Sequence changes in a minibinder for RMI2

The target is RecQ-mediated genome instability protein 2 (RMI2) from Myida.

Target sequence: MSRILDQPARKMFLTHLTHCRHCAGSTGNSGASPESPSQTWSAEYEGKTIEFSMVTTQGVIIETKDSFDSILIDDGTAIALVKGCHKIAQQTQTVQASKGQYVMVVGQLLRTGSVPVIRPFKIQNLGHNAEMATMWPLEVIDGMNPNVL

Starting binder sequence: MRLRLFLAKYGKSDFTFVALRLYKNPDDILPIATFTAYVPIKPDDTEEEIKEKIKKEVKPFLEKHGIPPSALFFDKDLGISKDGNFFWAGDLYL

The predicted pose of the binder on its target:
Amino acid sequence: MSRILDQPARKMFLTHLTHCRHCAGSTGNSGASPESPSQTWSAEYEGKTIEFSMVTTQGVIIETKDSFDSILIDDGTAIALVKGCHKIAQQTQTVQASKGQYVMVVGQLLRTGSVPVIRPFKIQNLGHNAEMATMWPLEVIDGMNPNVL
Amino acid sequence: MRLRLFLAKYGKSDFTFVALRLYKNPDDILPIATFTAYVPIKPDDTEEEIKEKIKKEVKPFLEKHGIPPSALFFDKDLGISKDGNFFWAGDLYL
């Protein structure tokens, strides 16, 4: 738990989360602490490997479910289910207002697939700011080729 | 059918990111097929060369789903900045 919060969340498109594999050693079978070990995933696209434990995503809320405990977000590349929003209730009050809102979600990938499932640690309403939505793709791509500093 | 396009390039990258989502019905929330690619581009590629590289990369996906390649039409400039950045998104109704 504490180790996943020690790593920066990786900026990703939702489509990156649709075909992920667990990284070696991420399951705890390799001698990880008896506490809940960090879950590390890998995504592979066009010969690139992206490894991550936490993700930062942005998208428009297109649907809400389960009395707003679940939301679907769409970032233009795919759709993801954000599940367990009530556990972060202070932040979710802005999500409850809800379809058409542009949000940032920081969280952990629970399940890969055609609609990946994310457990949120933070949800932030970014409003209807069209400039933020147009800048997000550039931030994701910039993060895929980080500078060595 | 509805084909949703998402194109993005950060100016320092040597590729354009491409994501397509195909919907059976225009109002569907979930696509029936998806495609992603990192289309290589060179610093001196023109906008038209970039568009043609994108069209060439997506052509097999379009043909697999019975979509003529001419359905992929860029009716506006990509909006490439001086730094080489662009973002282009849109829906094509088939």

The structures and outcomes here are computed rather than measured, with the effect of each change inferred from a prediction of the complex.

1. What does F17Y, in the binder's second strand, do to the starting design? Result: It ranks far worse. F17 rests against target F13, and with tyrosine there the binder can no longer be placed reliably on the target. The only addition is a hydroxyl, which may be hard to accommodate in a nonpolar contact. The starting design remains the parent sequence, the best so far and the basis for the next step.

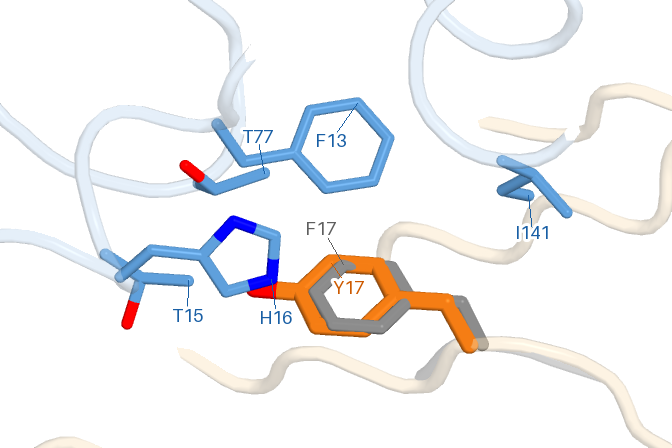
F17Y is overlaid on the parent's pose near target F13, T15 and T77, with the old side chain gray, the new one orange and target residues blue. Here and below, any dashes link polar atoms that lie close in one sampled model; a bond that most other predictions lack is treated as absent in the text.

2. How do the combined changes F6L/Y10N/F17V/T36K fare? Result: They bring a large predicted loss and are dropped. In the parent sequence, F6 in the first strand lies against target F13, G76, T77 and P137, while loop residue Y10 covers target I141 and D142. F17 meets target F13, and T36 in the third strand meets target T15. The variant has no dependable pose. Shrinking three aromatic side chains could remove much of the packing, but no single change can be blamed.

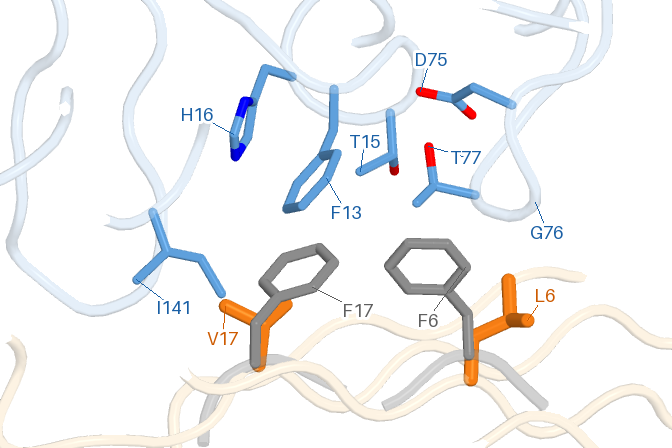
F6L and F17V are overlaid on the parent's pose near target F13, G76, T77 and I141.

3. What happens with A8G, in the first strand? Result: The variant underperforms by a wide margin in silico and is discarded. A8 only grazes target P137 and I141, so its contacts hardly explain why the predicted placement becomes uncertain. Glycine makes a backbone more flexible and may unsettle the strand that also carries F6.

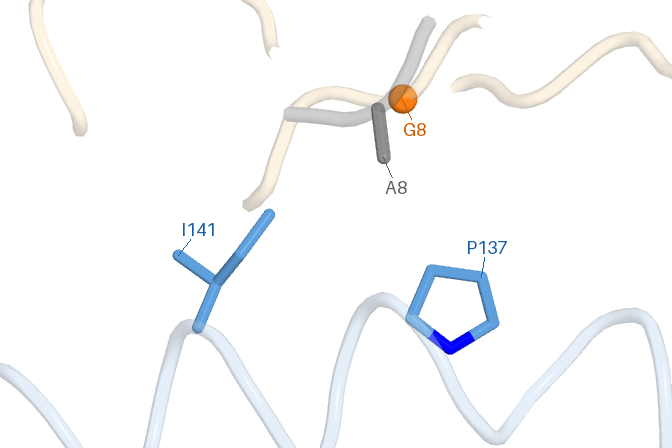
A8G is shown with target P137 and I141.

4. Does I41V, in a binder loop, affect the ranking? Result: It ranks better and enters the parent sequence. Neither isoleucine nor valine makes lasting contact with the target here. Elsewhere, binder F15 now packs against target E46, and binder D14 comes near that same residue, an unfavorable pairing of negative charges. These shifts do not clearly explain the gain, which may arise indirectly within the binder.

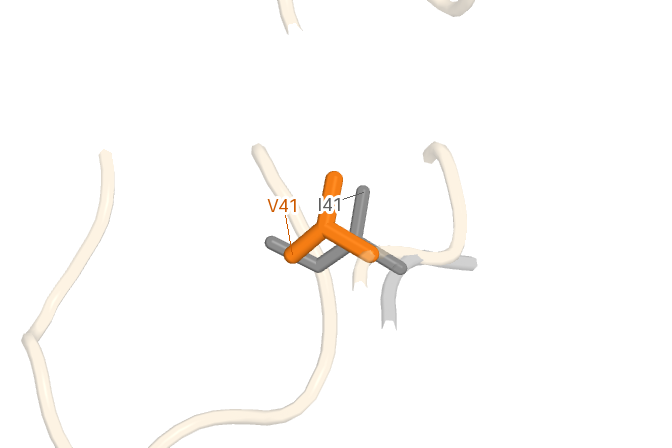
I41V is shown, with no target residue near enough to draw.

5. What follows from Y38Q, in the third strand? Result: The ranking is about level, so Y38 stays. Tyrosine hydrogen-bonds to target H16 and packs against target Y45 and E46. Glutamine loses the H16 bond but keeps the packing, and a backbone hydrogen bond to E46 appears. Binder Y10 also picks up target L138, while binder D14 and F15 lose their approach to E46. The trades seem to balance, suggesting that a ring is optional here.

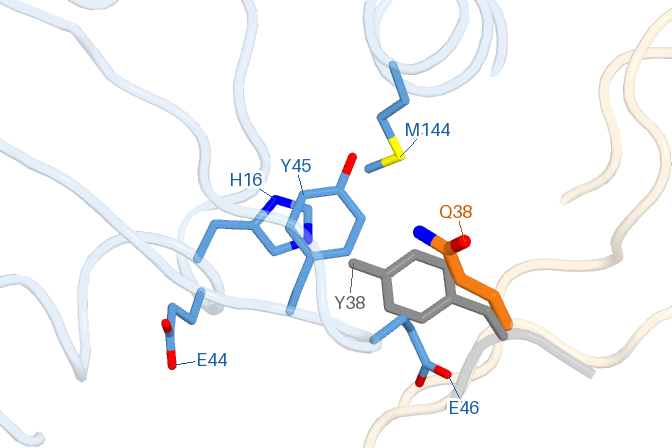
Y38Q is shown with target H16, Y45 and E46.

6. How does F6Y/S13A/R21I/I29L compare with the parent sequence? Result: It ranks far below and is set aside. R21, in the second strand, forms a salt bridge with target D74, hydrogen-bonds to the backbone of target G76 and lies along G76, T77 and A78. Isoleucine can make neither polar interaction, and F6Y adds a hydroxyl to a closely packed ring. In the loops, S13 brushes target I141 and I29 meets target E63. The variant's pose is unresolved; positions 6 and 21 are plausible causes, but neither is isolated.

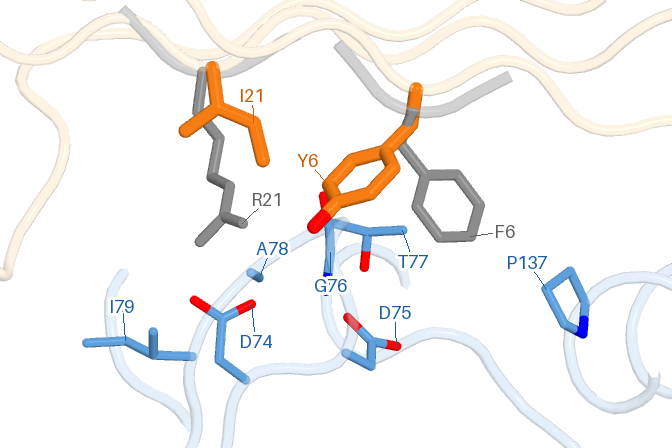
F6Y and R21I are overlaid on the parent's pose near target D74, G76, T77 and P137.

7. What is the effect of the loop change Y10S? Result: It gives a predicted gain and is carried forward. Tyrosine packs against I141 and D142 on a target helix. Serine keeps the I141 contact and hydrogen-bonds to D142. Its short side chain probably places a hydroxyl where the aspartate can accept a bond, suiting this charged spot better than a bulky ring.

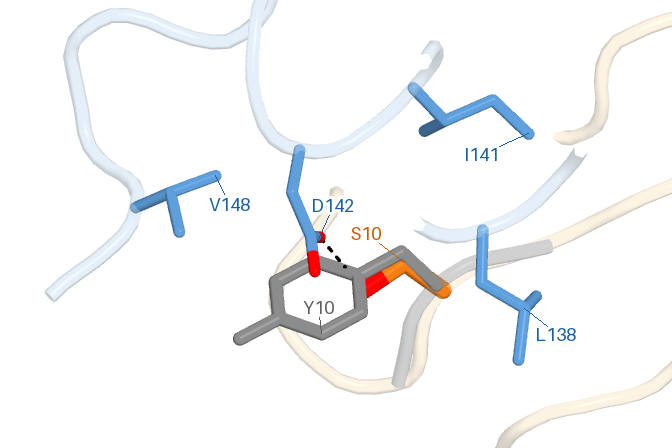
Y10S is shown with target L138, I141 and D142.

8. Where does R21Y/L30A/T36Q/F86N rank? Result: It ranks far worse, leaving the parent sequence as it is. No convincing pose emerges. Tyrosine at 21 cannot form the salt bridge with target D74, and T36Q alters the side chain against target T15. L30 only skims target I79 and V115, as F86 does target L138, though replacing these hydrophobic residues could also disturb the binder's fold. The lost charge is one possible cause among several.

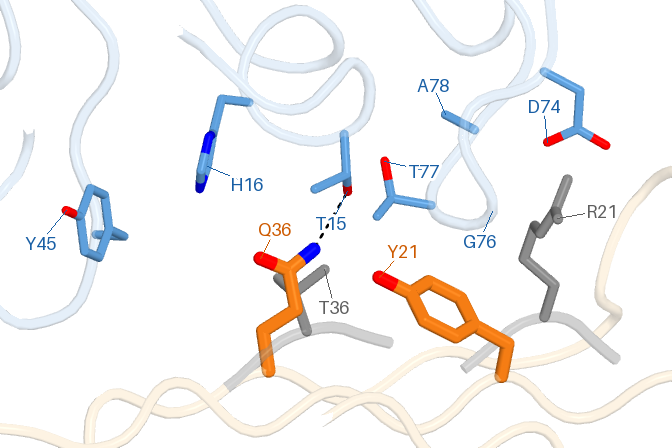
R21Y and T36Q are shown with target T15, D74, G76 and T77.

9. What does P68S do in its binder loop? Result: The prediction is essentially unchanged, and P68 is retained. Neither residue has a consistent contact with the target, and the loop appears to tolerate losing proline's rigidity.

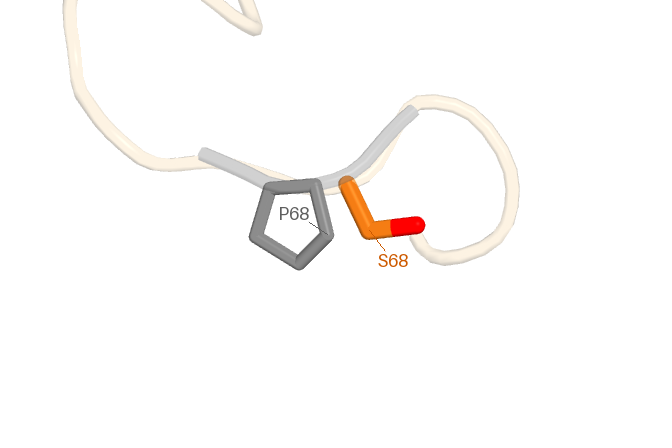
P68S is shown, with no target residue within drawing range.

10. How does F15L/I29M/E57K/F86M perform? Result: It underperforms heavily in silico and is not kept. In the second strand, leucine loses the contact F15 makes with target I141. M29 settles against target I62 and L72, a region I29 only brushes. E57K, in the first helix, removes a negative charge close to target E46, and M86 touches target L138 as lightly as F86 does. The lost F15 packing may outweigh the apparent benefits, although the changes cannot be separated.

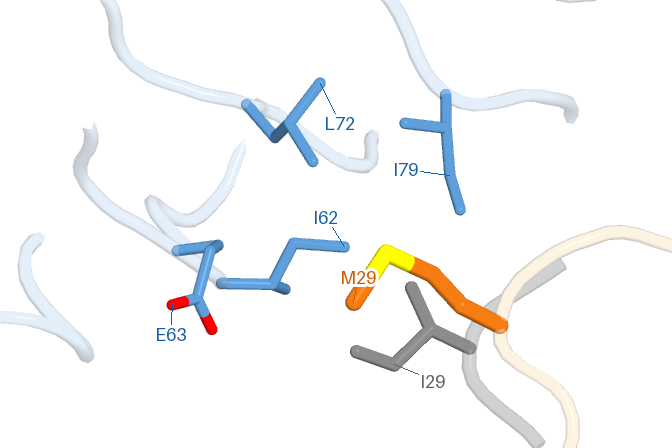
I29M is shown with target I62, E63, L72 and I79.

11. What comes of R21K/K76Y/F87V/A89N? Result: The variant outperforms the parent sequence in silico and replaces it. K21 keeps the salt bridge with target D74 and the packing on target G76 and T77, but gives up the backbone hydrogen bond and the A78 contact. In the fourth strand, V87 meets target P137 and L138, whereas F87 meets T134 and P137, and N89 just reaches target G76. Binder position 76 stays clear of the target, while binder L30 gains packing against target V115. The credit belongs to the set as a whole.

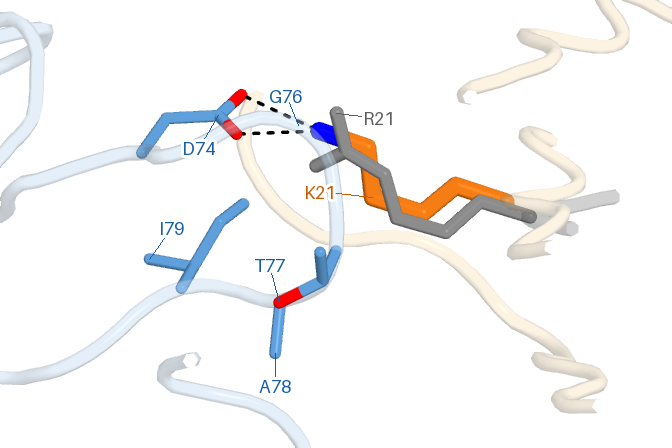
R21K is shown with target D74, G76, T77 and A78.

12. What happens when K21Q is made alone? Result: There is a predicted loss, so lysine stays. Glutamine hydrogen-bonds to the backbone of target G76 and touches target T77, but cannot keep the salt bridge with target D74. Binder R4 pairs with D74 instead, and binder Y38 gains a backbone hydrogen bond to target E46, without making up the difference. This suggests that positive charge at 21 matters, consistent with the earlier isoleucine and tyrosine variants.

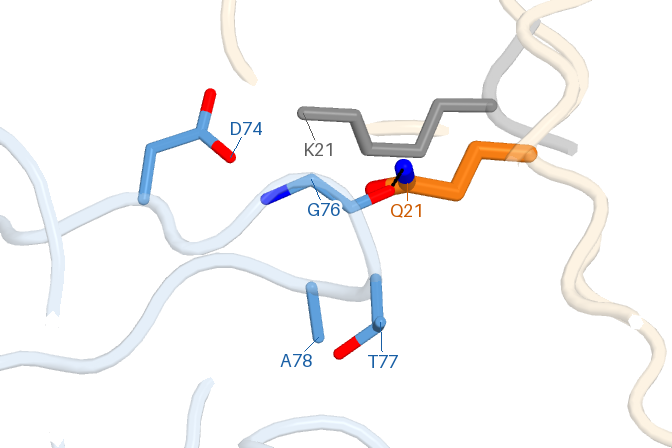
K21Q is shown with target D74, G76 and T77.

13. How does K9M/K21I/I29Q/L30F fare? Result: It ranks far worse and is dropped. I21 retains only the contact with target T77, and binder R4 again takes up target D74, also touching G76. M9, like K9, grazes target L138 and I141. Q29 hydrogen-bonds to target E63, F30 trades target I79 for L72 while keeping V115, and binder F17 reaches target I141. Losing the charge at 21 probably contributes, given step 12, but the other changes may deepen the loss.

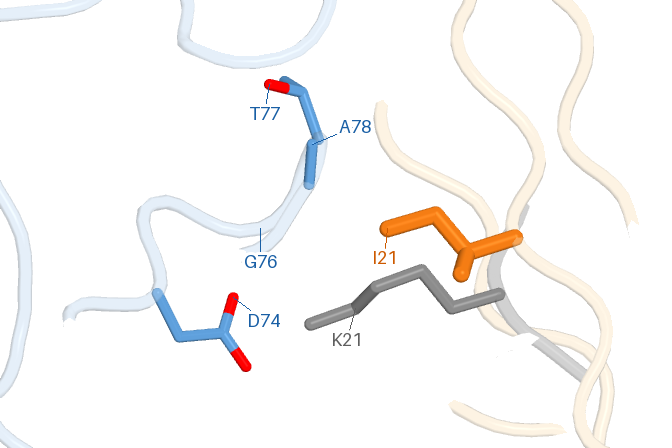
K21I is shown with target D74, G76, T77 and A78.

14. What does F17V do on its own? Result: It ranks about the same, and F17 is kept. Phenylalanine now packs against target F13, T15 and T77; valine holds on to F13 and meets target I141 instead. Binder F15 gains target M144, and K21 gains a hydrogen bond to the target G76 backbone. A smaller nonpolar residue thus seems acceptable. F17V may not be what drives the loss in step 2, although the parent sequence differs there.

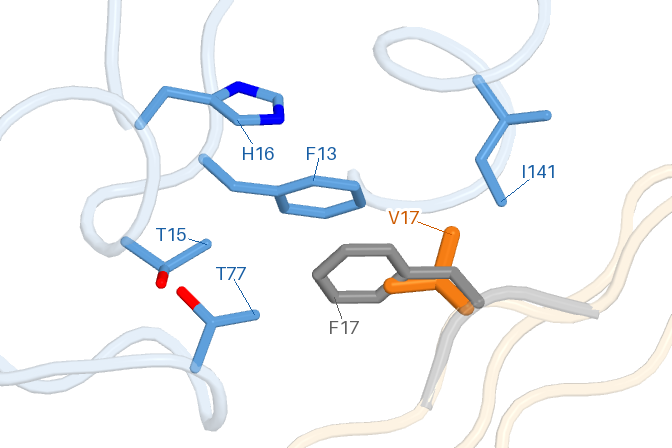
F17V is shown with target F13, T15, T77 and I141.

15. Does N89D, in the fourth strand, make a difference? Result: There is no clear predicted gain or loss, so N89 stays. Both side chains make only glancing contact with target G76, and binder K21 gains a hydrogen bond to that residue's backbone. This peripheral position appears to tolerate a negative charge.

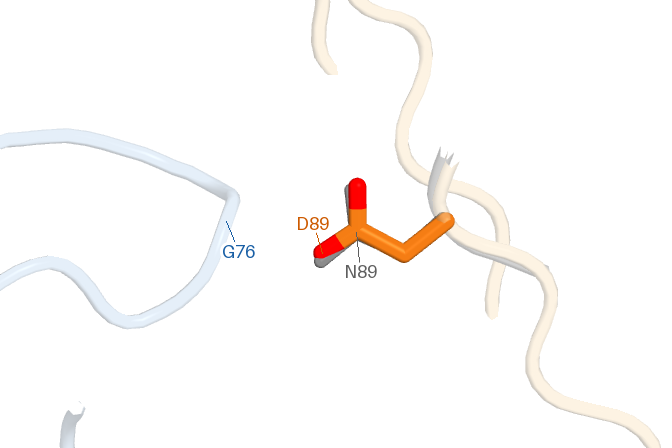
N89D is shown with target G76.

The best design is the one from step 11. It carries Y10S/R21K/I41V/K76Y/F87V/A89N, ranks far better than the starting design and has a confidently predicted interface.

Final binder sequence: MRLRLFLAKSGKSDFTFVALKLYKNPDDILPIATFTAYVPVKPDDTEEEIKEKIKKEVKPFLEKHGIPPSALFFDYDLGISKDGNFVWNGDLYL

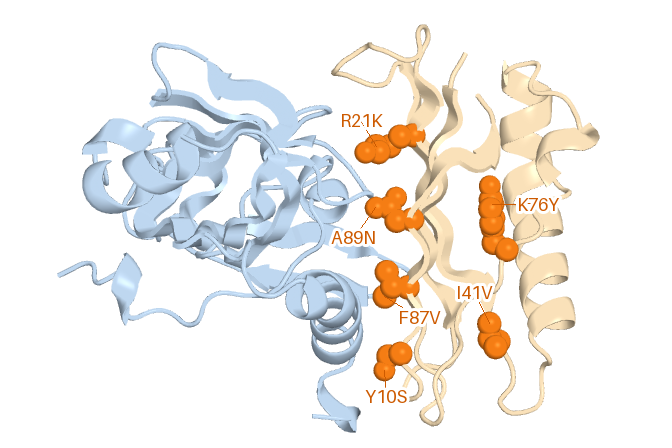
The final complex is shown with the target pale blue, the binder pale orange and the side chains that differ from the start as orange spheres.

For this target, the predictions favor nonpolar packing supported by a few well-placed polar groups. Binder F6, F17 and A19 cover the patch around target F13, G76 and T77, with valine also tolerated at 17. Binder F15 and V87, joined by N85, lie along the target helix bearing P137, L138 and I141, and binder L30 meets target I79 and V115. Among the polar contacts, the predictions favor lysine or arginine at binder position 21, facing target D74, and a small hydrogen-bond donor such as serine at 10, facing target D142. Binder T36 and Y38 meet target T15, H16, Y45 and E46, and glutamine serves about equally well at 38.

The predictions disfavor a neutral residue at binder position 21, tyrosine at 17 and glycine at 8. Keeping F6, F15 and T36 is the cautious choice, since each is replaced only alongside other changes, always with a large predicted loss.